The starting design was an antibody Fv that sat against a largely helical face of a bacterial ferredoxin.

Target sequence: MTNMTHAHSHPDTCFTCAEACERCVTACLEMGDQDSKHHDLTLCIQLCRDCADICTLCGRLDARGSQFSKQFMQLCADVCEACATECEKHADHHAHCKACAEACRRCAEECRQMAN

Starting design: VH: EVQLQQSGPELVQPGASVKISCKTSGYIEDVGFLHWVKQSHGKSLEWIGGISTRKGEASYKQSFKDKATLTVDKSSSTAYMELNSLTSEDSAVYYCATLIFDYWGQGTLVTVSA VL: DILLTQSPAILSVSPGERVSFSCRASQSVSDLLHWFQQRINGSPRLLIEYASKLASGIPSRFSGSGSGTDFTLTINSVESEDIADYYCQQSKSLPRTFGSGTKLEIK

Co-folded model of the target and the binder:
Amino acid sequence: MTNMTHAHSHPDTCFTCAEACERCVTACLEMGDQDSKHHDLTLCIQLCRDCADICTLCGRLDARGSQFSKQFMQLCADVCEACATECEKHADHHAHCKACAEACRRCAEECRQMAN
Amino acid sequence: EVQLQQSGPELVQPGASVKISCKTSGYIEDVGFLHWVKQSHGKSLEWIGGISTRKGEASYKQSFKDKATLTVDKSSSTAYMELNSLTSEDSAVYYCATLIFDYWGQGTLVTVSA
Amino acid sequence: DILLTQSPAILSVSPGERVSFSCRASQSVSDLLHWFQQRINGSPRLLIEYASKLASGIPSRFSGSGSGTDFTLTINSVESEDIADYYCQQSKSLPRTFGSGTKLEIK
């Protein structure tokens, strides 16, 4: 009997965060049709777009063992932290913002520790 | 949910080394990262360092770089911290903890006797 | 290293009172400030993460606030089981650092 273990690697954490950010951006834009307070979600959308791009690259650099991976993880952590903080302001009312914030917090913590 | 089981208390002489274990309830690779923390009697908590459980790469607070060595044995799902050249200042309770400190080991008391 | 200064060293209050713990960082840690409880002979227990997020399983009488350099942990109505040492920790910069702690006593 073979027991298969599926360890979560850091690239997977980064890509999960990028996906959650993309879903959050899409959901926030759809809410603009139903809520005239689009300005309340503007920073969330901007940060999620940046975070999605940064996390995608961070996962790729880590997966290939790039000499630049650790330096880039420092930026990725900063962007994920900013994104998480902003998404948390909306988490009580928006499930996609809650999910994004959680993914960003995990990604930031892993990046911060692994960058050294 | 993760459970961290540490090895028992150690009474050692100055100049000796000690190796403390932290066994995880599941596969240690799934934990991702483990921290080690020192708490001297009547004092606050001090971060020693941490180790990636997948890559086995460790990082240390500068003051512990020559004192502590962190390793992971994936086959036994156990992380280790070795403290060398022990002095009375190394007498403390030592903890392992997960990445966001939501799970902690029970602590290992190390007593360095004169 | 980022120094975390906790005050006061000891808080002595009656059951049911509101109590606040202070943590001040030597430089901004944004919202990357966490609070822990340690009962006598126990391991630290995560109470608050990221300044204000209540950790899983923690009673709602606990709350946190602040950002940057000044942070507060509050117990709205102290219970006898809250007798413990309380520590703040920052995760903005390595090495991670902890405050010196505040001991809560119940009169």
């Amino acid at each position: 009997m073979t027991n298969m273990t599926h360890a979560h690697s850091h690239p997977d954490t980064c890509f999960t965060c990028a996906e959650a950010c993309e879903r959050c951006v899409t959901a926030c834009l759809e809410m603009g049709d139903q809520d005239s307070k689009h300005h309340d979600l503007t920073l969330c959308i901007q940060l999620c777009r940046d975070c999605a791009d940064i996390c995608t690259l961070c996962g790729r650099l880590d997966a290939r063992g790039s000499q630049f991976s650790k330096q880039f993880m420092q930026l990725c952590a900063d962007v994920c932290e900013a994104c998480a903080t902003e998404c948390e302001k909306h988490a009580d009312h928006h499930a996609h913002c809650k999910a994004c914030a959680e993914a960003c917090r995990r990604c930031a913590e892993e990046c911060r520790q692994m960058a050294n | 949910e993760v459970q961290l089981q540490q090895s028992g208390p150690e009474l050692v002489q100055p100049g000796a080394s000690v190796k403390i274990s932290c066994k995880t309830s599941g596969y240690i690779e799934d934990v991702g990262f483990l921290h080690w923390v020192k708490q001297s009697h009547g004092k606050s908590l001090e971060w020693i360092g941490g180790i990636s459980t997948r890559k086995g790469e460790a990082s240390y607070k500068q003051s512990f770089k020559d004192k502590a060595t962190l390793t992971v044995d994936k086959s036994s799902s156990t992380a280790y911290m070795e403290l060398n050249s022990l002095t009375s200042e190394d007498s403390a309770v030592y903890y392992c903890a997960t990445l966001i400190f939501d799970y902690w080991g029970q602590g290992t008391l190390v007593t360095v006797s004169a | 290293d980022i120094l975390l200064t906790q005050s006061p060293a000891i808080l002595s209050v009656s059951p049911g009172e509101r109590v606040s713990f202070s943590c001040r960082a030597s430089q901004s840690v944004s919202d990357l400030l966490h609070w822990f409880q340690q009962r006598i002979n126990g391991s630290p227990r995560l109470l608050i993460e990221y300044a204000s997020k209540l950790a899983s399983g923690i009673p709602s009488r606990f709350s946190g606030s602040g950002s940057g350099t000044d942070f507060t942990l509050t117990i709205n109505s102290v219970e006898s089981e809250d007798i413990a040492d309380y520590y703040c920790q920052q995760s903005k910069s390595l090495p991670r650092t902890f405050g010196s702690g505040t001991k809560l006593e119940i009169k």

Binder residues are tagged HC (heavy chain) or LC (light chain) and numbered sequentially along each chain; untagged residues belong to the target. All structures and binding effects here came from structure prediction, with nothing measured at the bench.

HC Leu99, HC Ile100, LC Tyr50 and LC Arg96 converged on the target's Glu109, while HC Phe33 and HC His35 rested against Gln113. On one flank, HC Arg54 and HC Lys55 formed salt bridges with Asp62, and HC Glu57 with Lys70. On the other, LC Asp31 reached Thr85 and Arg105, and LC Leu32 touched Glu81.

## Mutant 1: LC p.Tyr50Ser

LC p.Tyr50Ser was expected to weaken binding severely. The CDR-L2 tyrosine had packed against Arg105 and hydrogen-bonded to Glu109, and without it no reliable pose emerged. Serine keeps a hydroxyl, but probably lacked both the reach and the flat surface needed here.

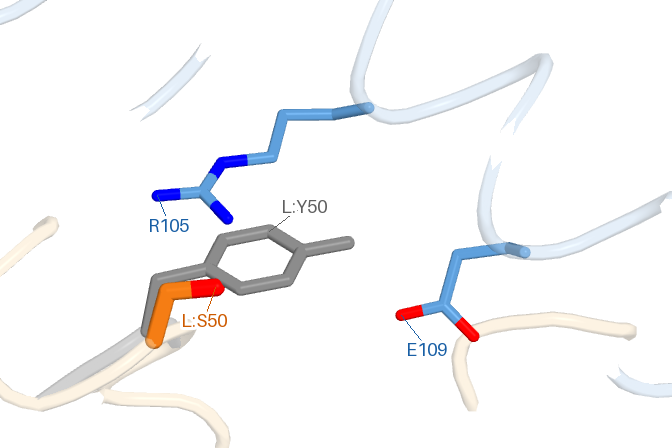
LC p.Tyr50Ser overlaid on the earlier pose near Arg105 and Glu109, with the old side chain gray, the new one orange and target residues blue. Throughout, dashed lines are the polar contacts of just the one model drawn; a bond that most other predictions lack is treated as absent in the text.

## Mutant 2: HC p.Asp30Leu, p.Val31Ala and p.Ser59Asp

This mutant's affinity was estimated to be far below that of the best design so far, still the starting one. The original residues only grazed the target: HC Asp30 at Ala7 and His8, HC Val31 at Arg106, and HC Ser59 at Gln113 and Asn116. Such light contacts did not explain why the mutant could not be placed confidently, and no single mutation could be blamed.

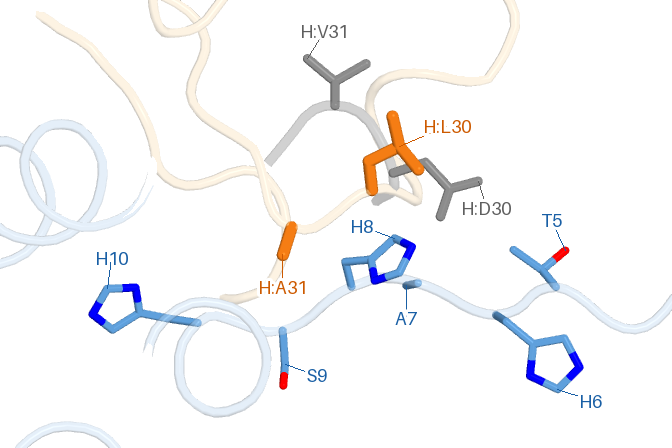
HC p.Asp30Leu and p.Val31Ala overlaid on the earlier pose beside target residues Thr5 to His10.

## Mutant 3: HC p.Arg54Leu

In predicted binding, HC p.Arg54Leu was a step backward. The CDR-H2 arginine had lain against Ser9 and paired with Asp62, whereas leucine met Gly65 in a shifted pose. New packing appeared on Ala7, Ser9 and Met114, but the neighboring salt bridges from HC Lys55 and HC Glu57 disappeared. The long, charged side chain seemed to help hold this whole loop in place.

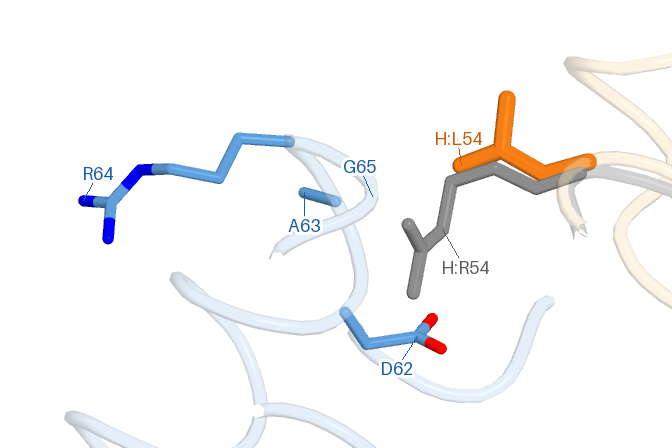
HC p.Arg54Leu near target residues Asp62 to Gly65, with the old binder laid onto the new pose.

## Mutant 4: LC p.Tyr50Pro

LC p.Tyr50Pro was predicted to cut binding sharply. As with serine, there was no trustworthy pose. Proline restricts the backbone, but the simpler inference was that neither replacement could stand in for tyrosine's contacts with Arg105 and Glu109.

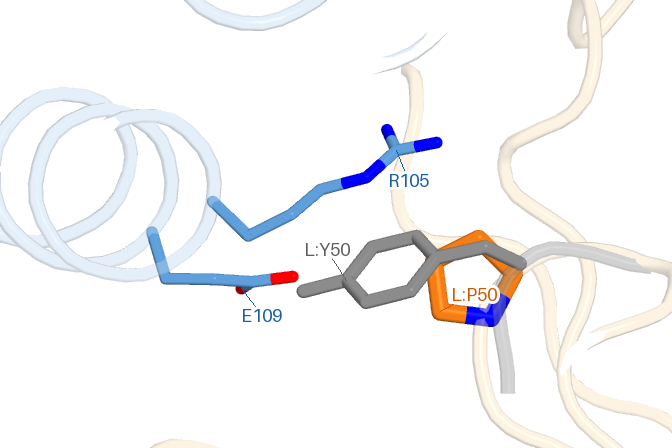
LC p.Tyr50Pro overlaid on the earlier pose beside the target's Arg105 and Glu109.

## Mutant 5: HC p.Phe33Ile

The affinity of HC p.Phe33Ile was estimated to be higher than that of the best design so far, and it was carried forward. Phenylalanine had packed on Gln113; isoleucine covered Glu110 as well. Elsewhere, HC Tyr27 settled against His8, the HC Asp30 backbone hydrogen-bonded to Arg106, and HC Arg54 traded Ser9 packing for a hydrogen bond to Thr13. HC His35 and HC Ile100 lost their packing. The smaller, branched side chain may have let CDR-H1 sit more snugly.

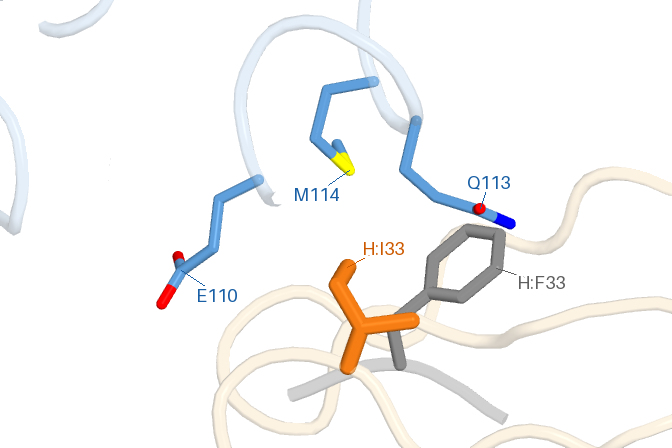
HC p.Phe33Ile with the target's Glu110, Gln113 and Met114.

## Mutant 6: HC p.Gly32Gln, LC p.Leu32Ile and LC p.Ser91Arg

Together these were a computed improvement in binding, and all three were kept. HC Gly32 had scarcely met the target, but glutamine, whose amide both donates and accepts hydrogen bonds, linked Thr13, Arg106 and Glu110. In CDR-L3, arginine turned a glancing contact into packing and a salt bridge with Glu109. LC Ile32 rested on Glu81 as leucine had.

HC Ile100 also regained Glu109 and LC Lys92 paired with Glu81, while backbone hydrogen bonds to Arg106 and a salt bridge from HC Arg54 to Glu110 were lost. The new polar contacts were a plausible explanation, though no mutation was tested alone.

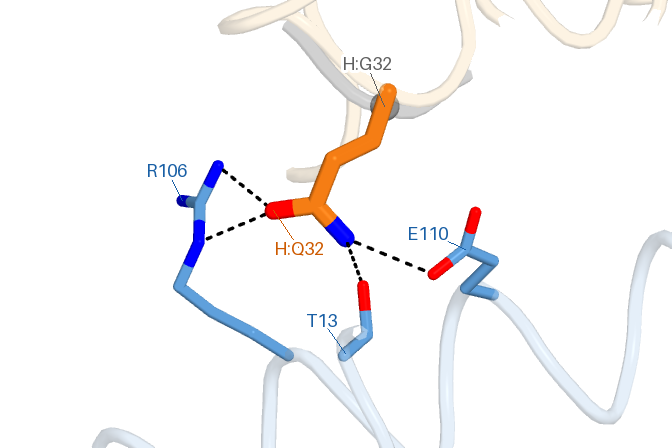
HC p.Gly32Gln with the target's Thr13, Arg106 and Glu110.

## Mutant 7: LC p.Ser91Arg revisited as p.Arg91Lys

LC p.Arg91Lys was expected to weaken binding. Lysine kept the packing and salt bridge with Glu109, and HC Leu99 picked up Glu110, but LC Arg96 lost its own bridge to Glu109. Charge alone apparently fell short; arginine's broad guanidinium group may have organized this cluster better.

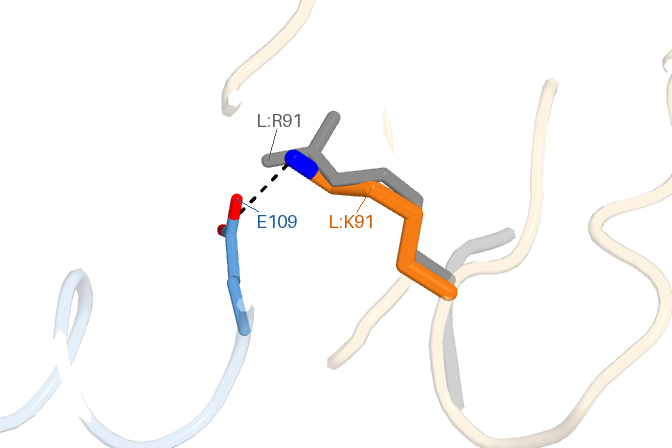
LC p.Arg91Lys beside the target's Glu109.

## Mutant 8: LC p.Asp31Asn

The LC p.Asp31Asn mutant's estimated affinity was close to that of the best design so far, and it was not adopted. The CDR-L1 aspartate had hydrogen-bonded to Thr85 and paired with Arg105, but also sat near the like-charged Glu88. Asparagine only brushed Thr85 and Arg105, so lost attraction and relieved repulsion may have cancelled.

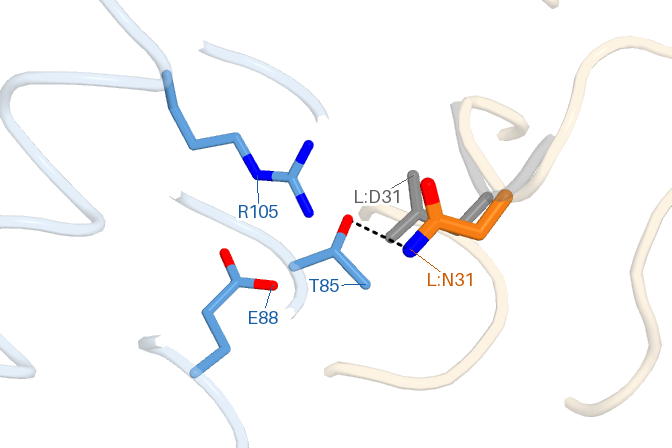
LC p.Asp31Asn with the target's Thr85, Glu88 and Arg105.

## Mutant 9: HC p.Leu99Ala, LC p.Tyr50Val and LC p.Leu94Phe

For predicted binding, this combination was a long step backward, and it yielded no dependable pose. HC Leu99 had packed on Arg106 and Glu109, LC Tyr50 had held Arg105 and Glu109, and LC Leu94 had covered Gln113. Earlier mutants made the tyrosine a likely culprit, but the other mutations could have contributed.

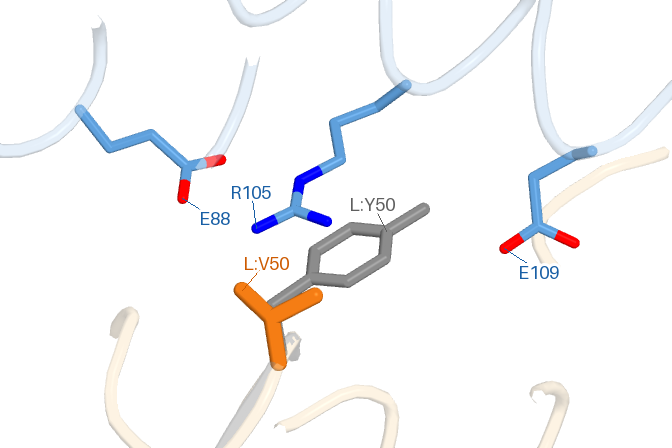
LC p.Tyr50Val overlaid on the earlier pose near the target's Glu88, Arg105 and Glu109.

## Mutant 10: HC p.Ile100Leu and LC p.Asp31Asn

This pair was predicted to improve binding and became the best design so far. In CDR-H3, leucine packed on Glu109 as isoleucine had. LC Asn31 kept the Thr85 hydrogen bond while shedding both the Arg105 bridge and the Glu88 repulsion. Since asparagine alone had made little difference, the gain probably needed the leucine, alone or in combination. Moving the branch point away from the backbone may have eased the fit, though its contacts looked unchanged.

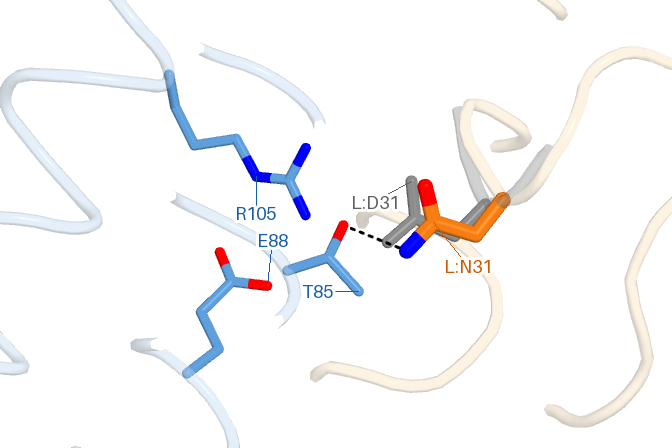
LC p.Asp31Asn among the target's Thr85, Glu88 and Arg105.

## Mutant 11: HC p.Tyr27Asn and p.Leu100Tyr

Estimated affinity fell far below that of the best design so far, and the Fv found no convincing placement. HC Tyr27 had packed on His8 and HC Leu100 on Glu109. Removing a ring from the first site or crowding one into the second could each have been responsible.

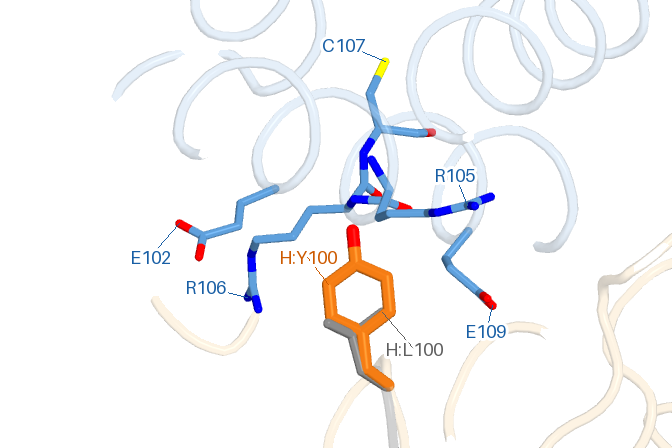
HC p.Leu100Tyr overlaid on the earlier pose near the target's Glu102, Arg105, Arg106 and Glu109.

## Mutant 12: LC p.Ile32Ala and p.Ser52Thr

These were neither a gain nor a loss in modelled binding, and were not kept. Alanine gave up the packing on Glu81, LC position 52 made no lasting contact either way, and HC Leu99 gained Glu110. The LC Ile32 contact therefore looked dispensable.

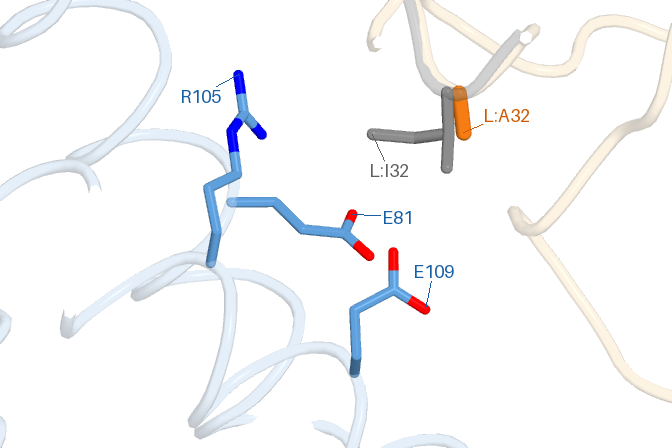
LC p.Ile32Ala with the target's Glu81, Arg105 and Glu109.

## Mutant 13: HC p.Gly50Glu and p.Ser52Val

These CDR-H2 mutations were expected to weaken binding greatly, and left the pose uncertain. HC Gly50 had just skimmed Gln113, and HC Ser52 had lain against Met114. Both replacements added bulk, and one added charge, where there may have been little room.

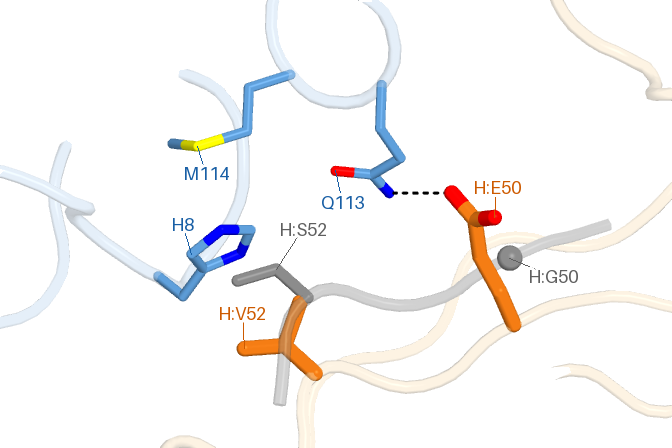
HC p.Gly50Glu and p.Ser52Val with the target's His8, Gln113 and Met114.

## Mutant 14: LC p.Ser52Thr

Alone, LC p.Ser52Thr had an estimated affinity near that of the best design so far and was set aside. Neither side chain engaged the target consistently, which also made it unlikely that threonine had masked a loss in mutant 12.

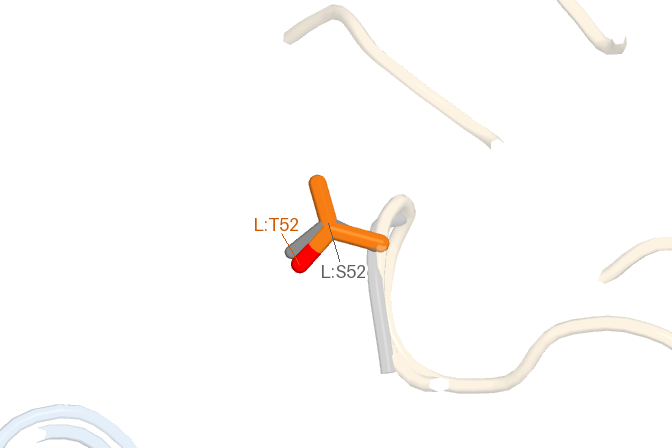
LC p.Ser52Thr, with no target residue near enough to be drawn.

## Mutant 15: HC p.Tyr27His, p.Ser52Pro and p.Leu100Phe

In computed binding, this trio was a major setback, with no credible pose. The replaced residues had packed on His8, Met114 and Glu109, respectively. A smaller ring in CDR-H1, a constrained CDR-H2 backbone and extra bulk in CDR-H3 were all possible causes.

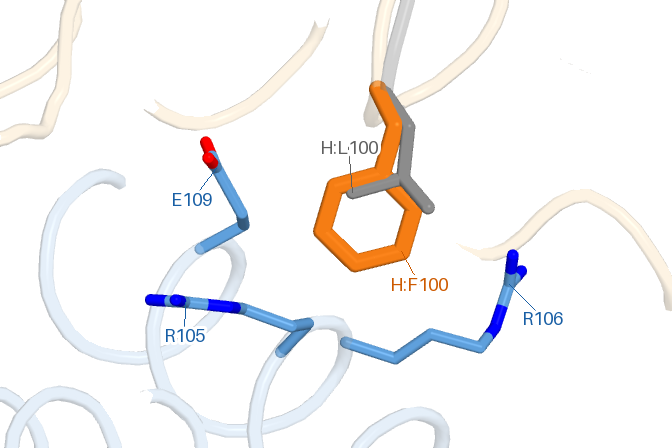
HC p.Leu100Phe overlaid on the earlier pose near the target's Arg105, Arg106 and Glu109.

## Mutant 16: HC p.Leu100Tyr

HC p.Leu100Tyr was predicted to weaken binding drastically. Where leucine had fitted against Glu109, tyrosine alone was enough to leave the complex without a reliable pose. That could account for mutant 11 and suggested that phenylalanine had also been too bulky, leaving the importance of HC Tyr27 unsettled.

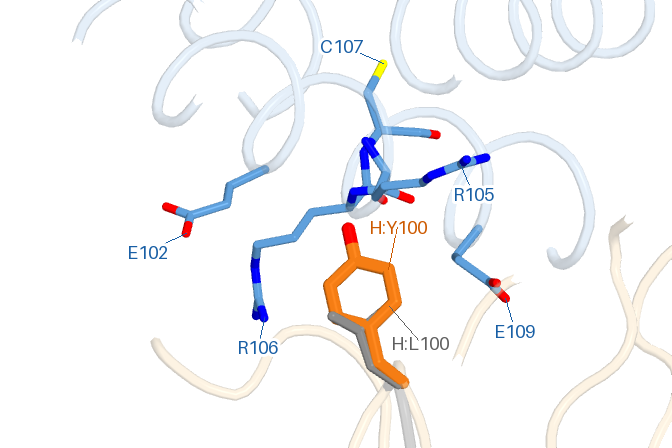
HC p.Leu100Tyr overlaid on the earlier pose beside the target's Glu102, Arg105, Arg106 and Glu109.

## Mutant 17: HC p.Leu99Ile and LC p.Leu94Lys

This mutant's affinity was estimated to be much lower than that of the best design so far. The Fv adopted a different pose, with HC residue 99 moving from Arg106 and Glu109 to Glu110 and Gln113. LC Lys94 merely grazed Asn116, where leucine had covered Gln113. Either the altered branching or the new charge might have dislodged the original arrangement.

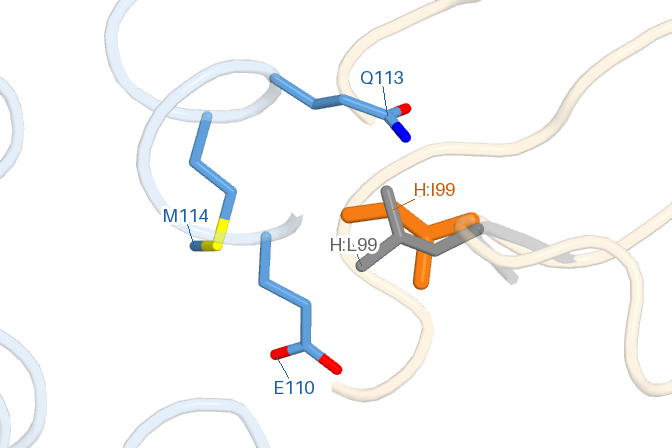
HC p.Leu99Ile near the target's Glu110, Gln113 and Met114, with the old binder laid onto the new pose.

## Mutant 18: HC p.Val31Ile, LC p.Lys92Arg and LC p.Arg96Leu

Predicted binding neither gained nor lost, so these were not adopted. HC residue 31 still only brushed Arg106. LC Arg92 paired with Asp78 instead of Glu81 and lost the backbone hydrogen bond to Arg112, while remaining near its positive charge. LC Leu96 gave up the Glu109 salt bridge, and HC His35 regained packing on Gln113. That bridge thus seemed expendable in this combination, perhaps because LC Arg91 remained.

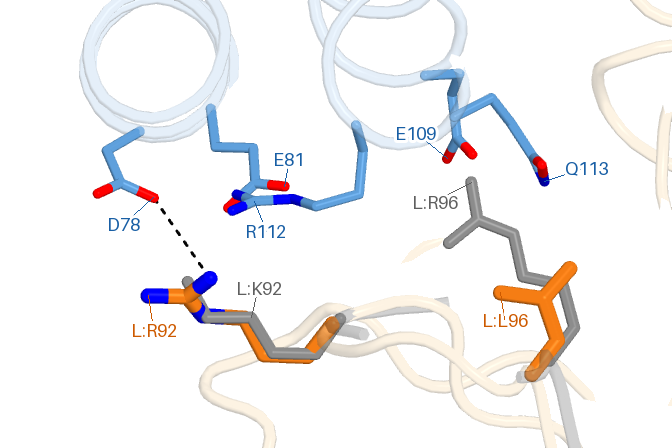
LC p.Lys92Arg and p.Arg96Leu with the target's Asp78, Glu81, Glu109, Arg112 and Gln113.

## The overall best design

Mutant 10 finished on top, with a confidently modelled interface and predicted binding far better than the start. It carried HC p.Gly32Gln, p.Phe33Ile and p.Ile100Leu, plus LC p.Asp31Asn, p.Leu32Ile and p.Ser91Arg.

Final sequence: VH: EVQLQQSGPELVQPGASVKISCKTSGYIEDVQILHWVKQSHGKSLEWIGGISTRKGEASYKQSFKDKATLTVDKSSSTAYMELNSLTSEDSAVYYCATLLFDYWGQGTLVTVSA VL: DILLTQSPAILSVSPGERVSFSCRASQSVSNILHWFQQRINGSPRLLIEYASKLASGIPSRFSGSGSGTDFTLTINSVESEDIADYYCQQRKSLPRTFGSGTKLEIK

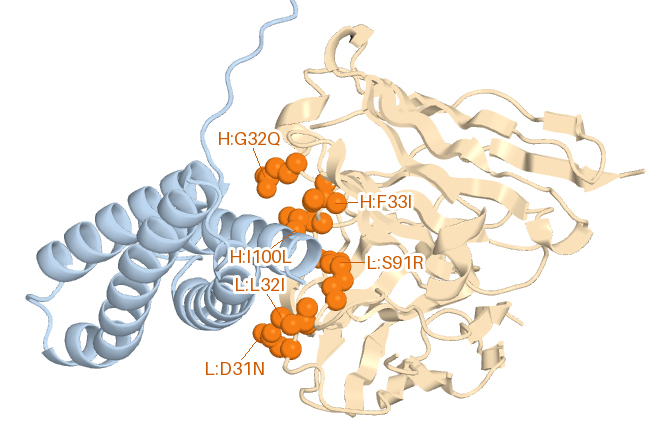
The whole final complex, with the target pale blue, the binder pale orange and side chains that differ from the start as orange spheres.

## What this target wants

The predictions favored an interface centered on the target helix running from Arg105 to Met114, especially Glu109. Around that glutamate, they favored tyrosine at LC 50, arginine over lysine at LC 91, and leucine at HC 100. The leucines at HC 99 and LC 94 also looked worth keeping, though they were only changed together.

Along the same helix, the models preferred a compact hydrophobic isoleucine at HC 33 against Glu110, Gln113 and Met114. The best design paired it with glutamine at HC 32, linking Thr13, Arg106 and Glu110. Arginine was favored at HC 54, where it ended up hydrogen-bonding to His10, Thr13 and the Pro11 backbone, while HC Lys55 and HC Glu57 matched the charges of Asp62 and Lys70.

LC 31, 32 and 52 tolerated the changes tried. The predictions argued against small replacements for LC Tyr50, an aromatic ring at HC 100, leucine in place of HC Arg54, and enlarging HC 50 and 52 together.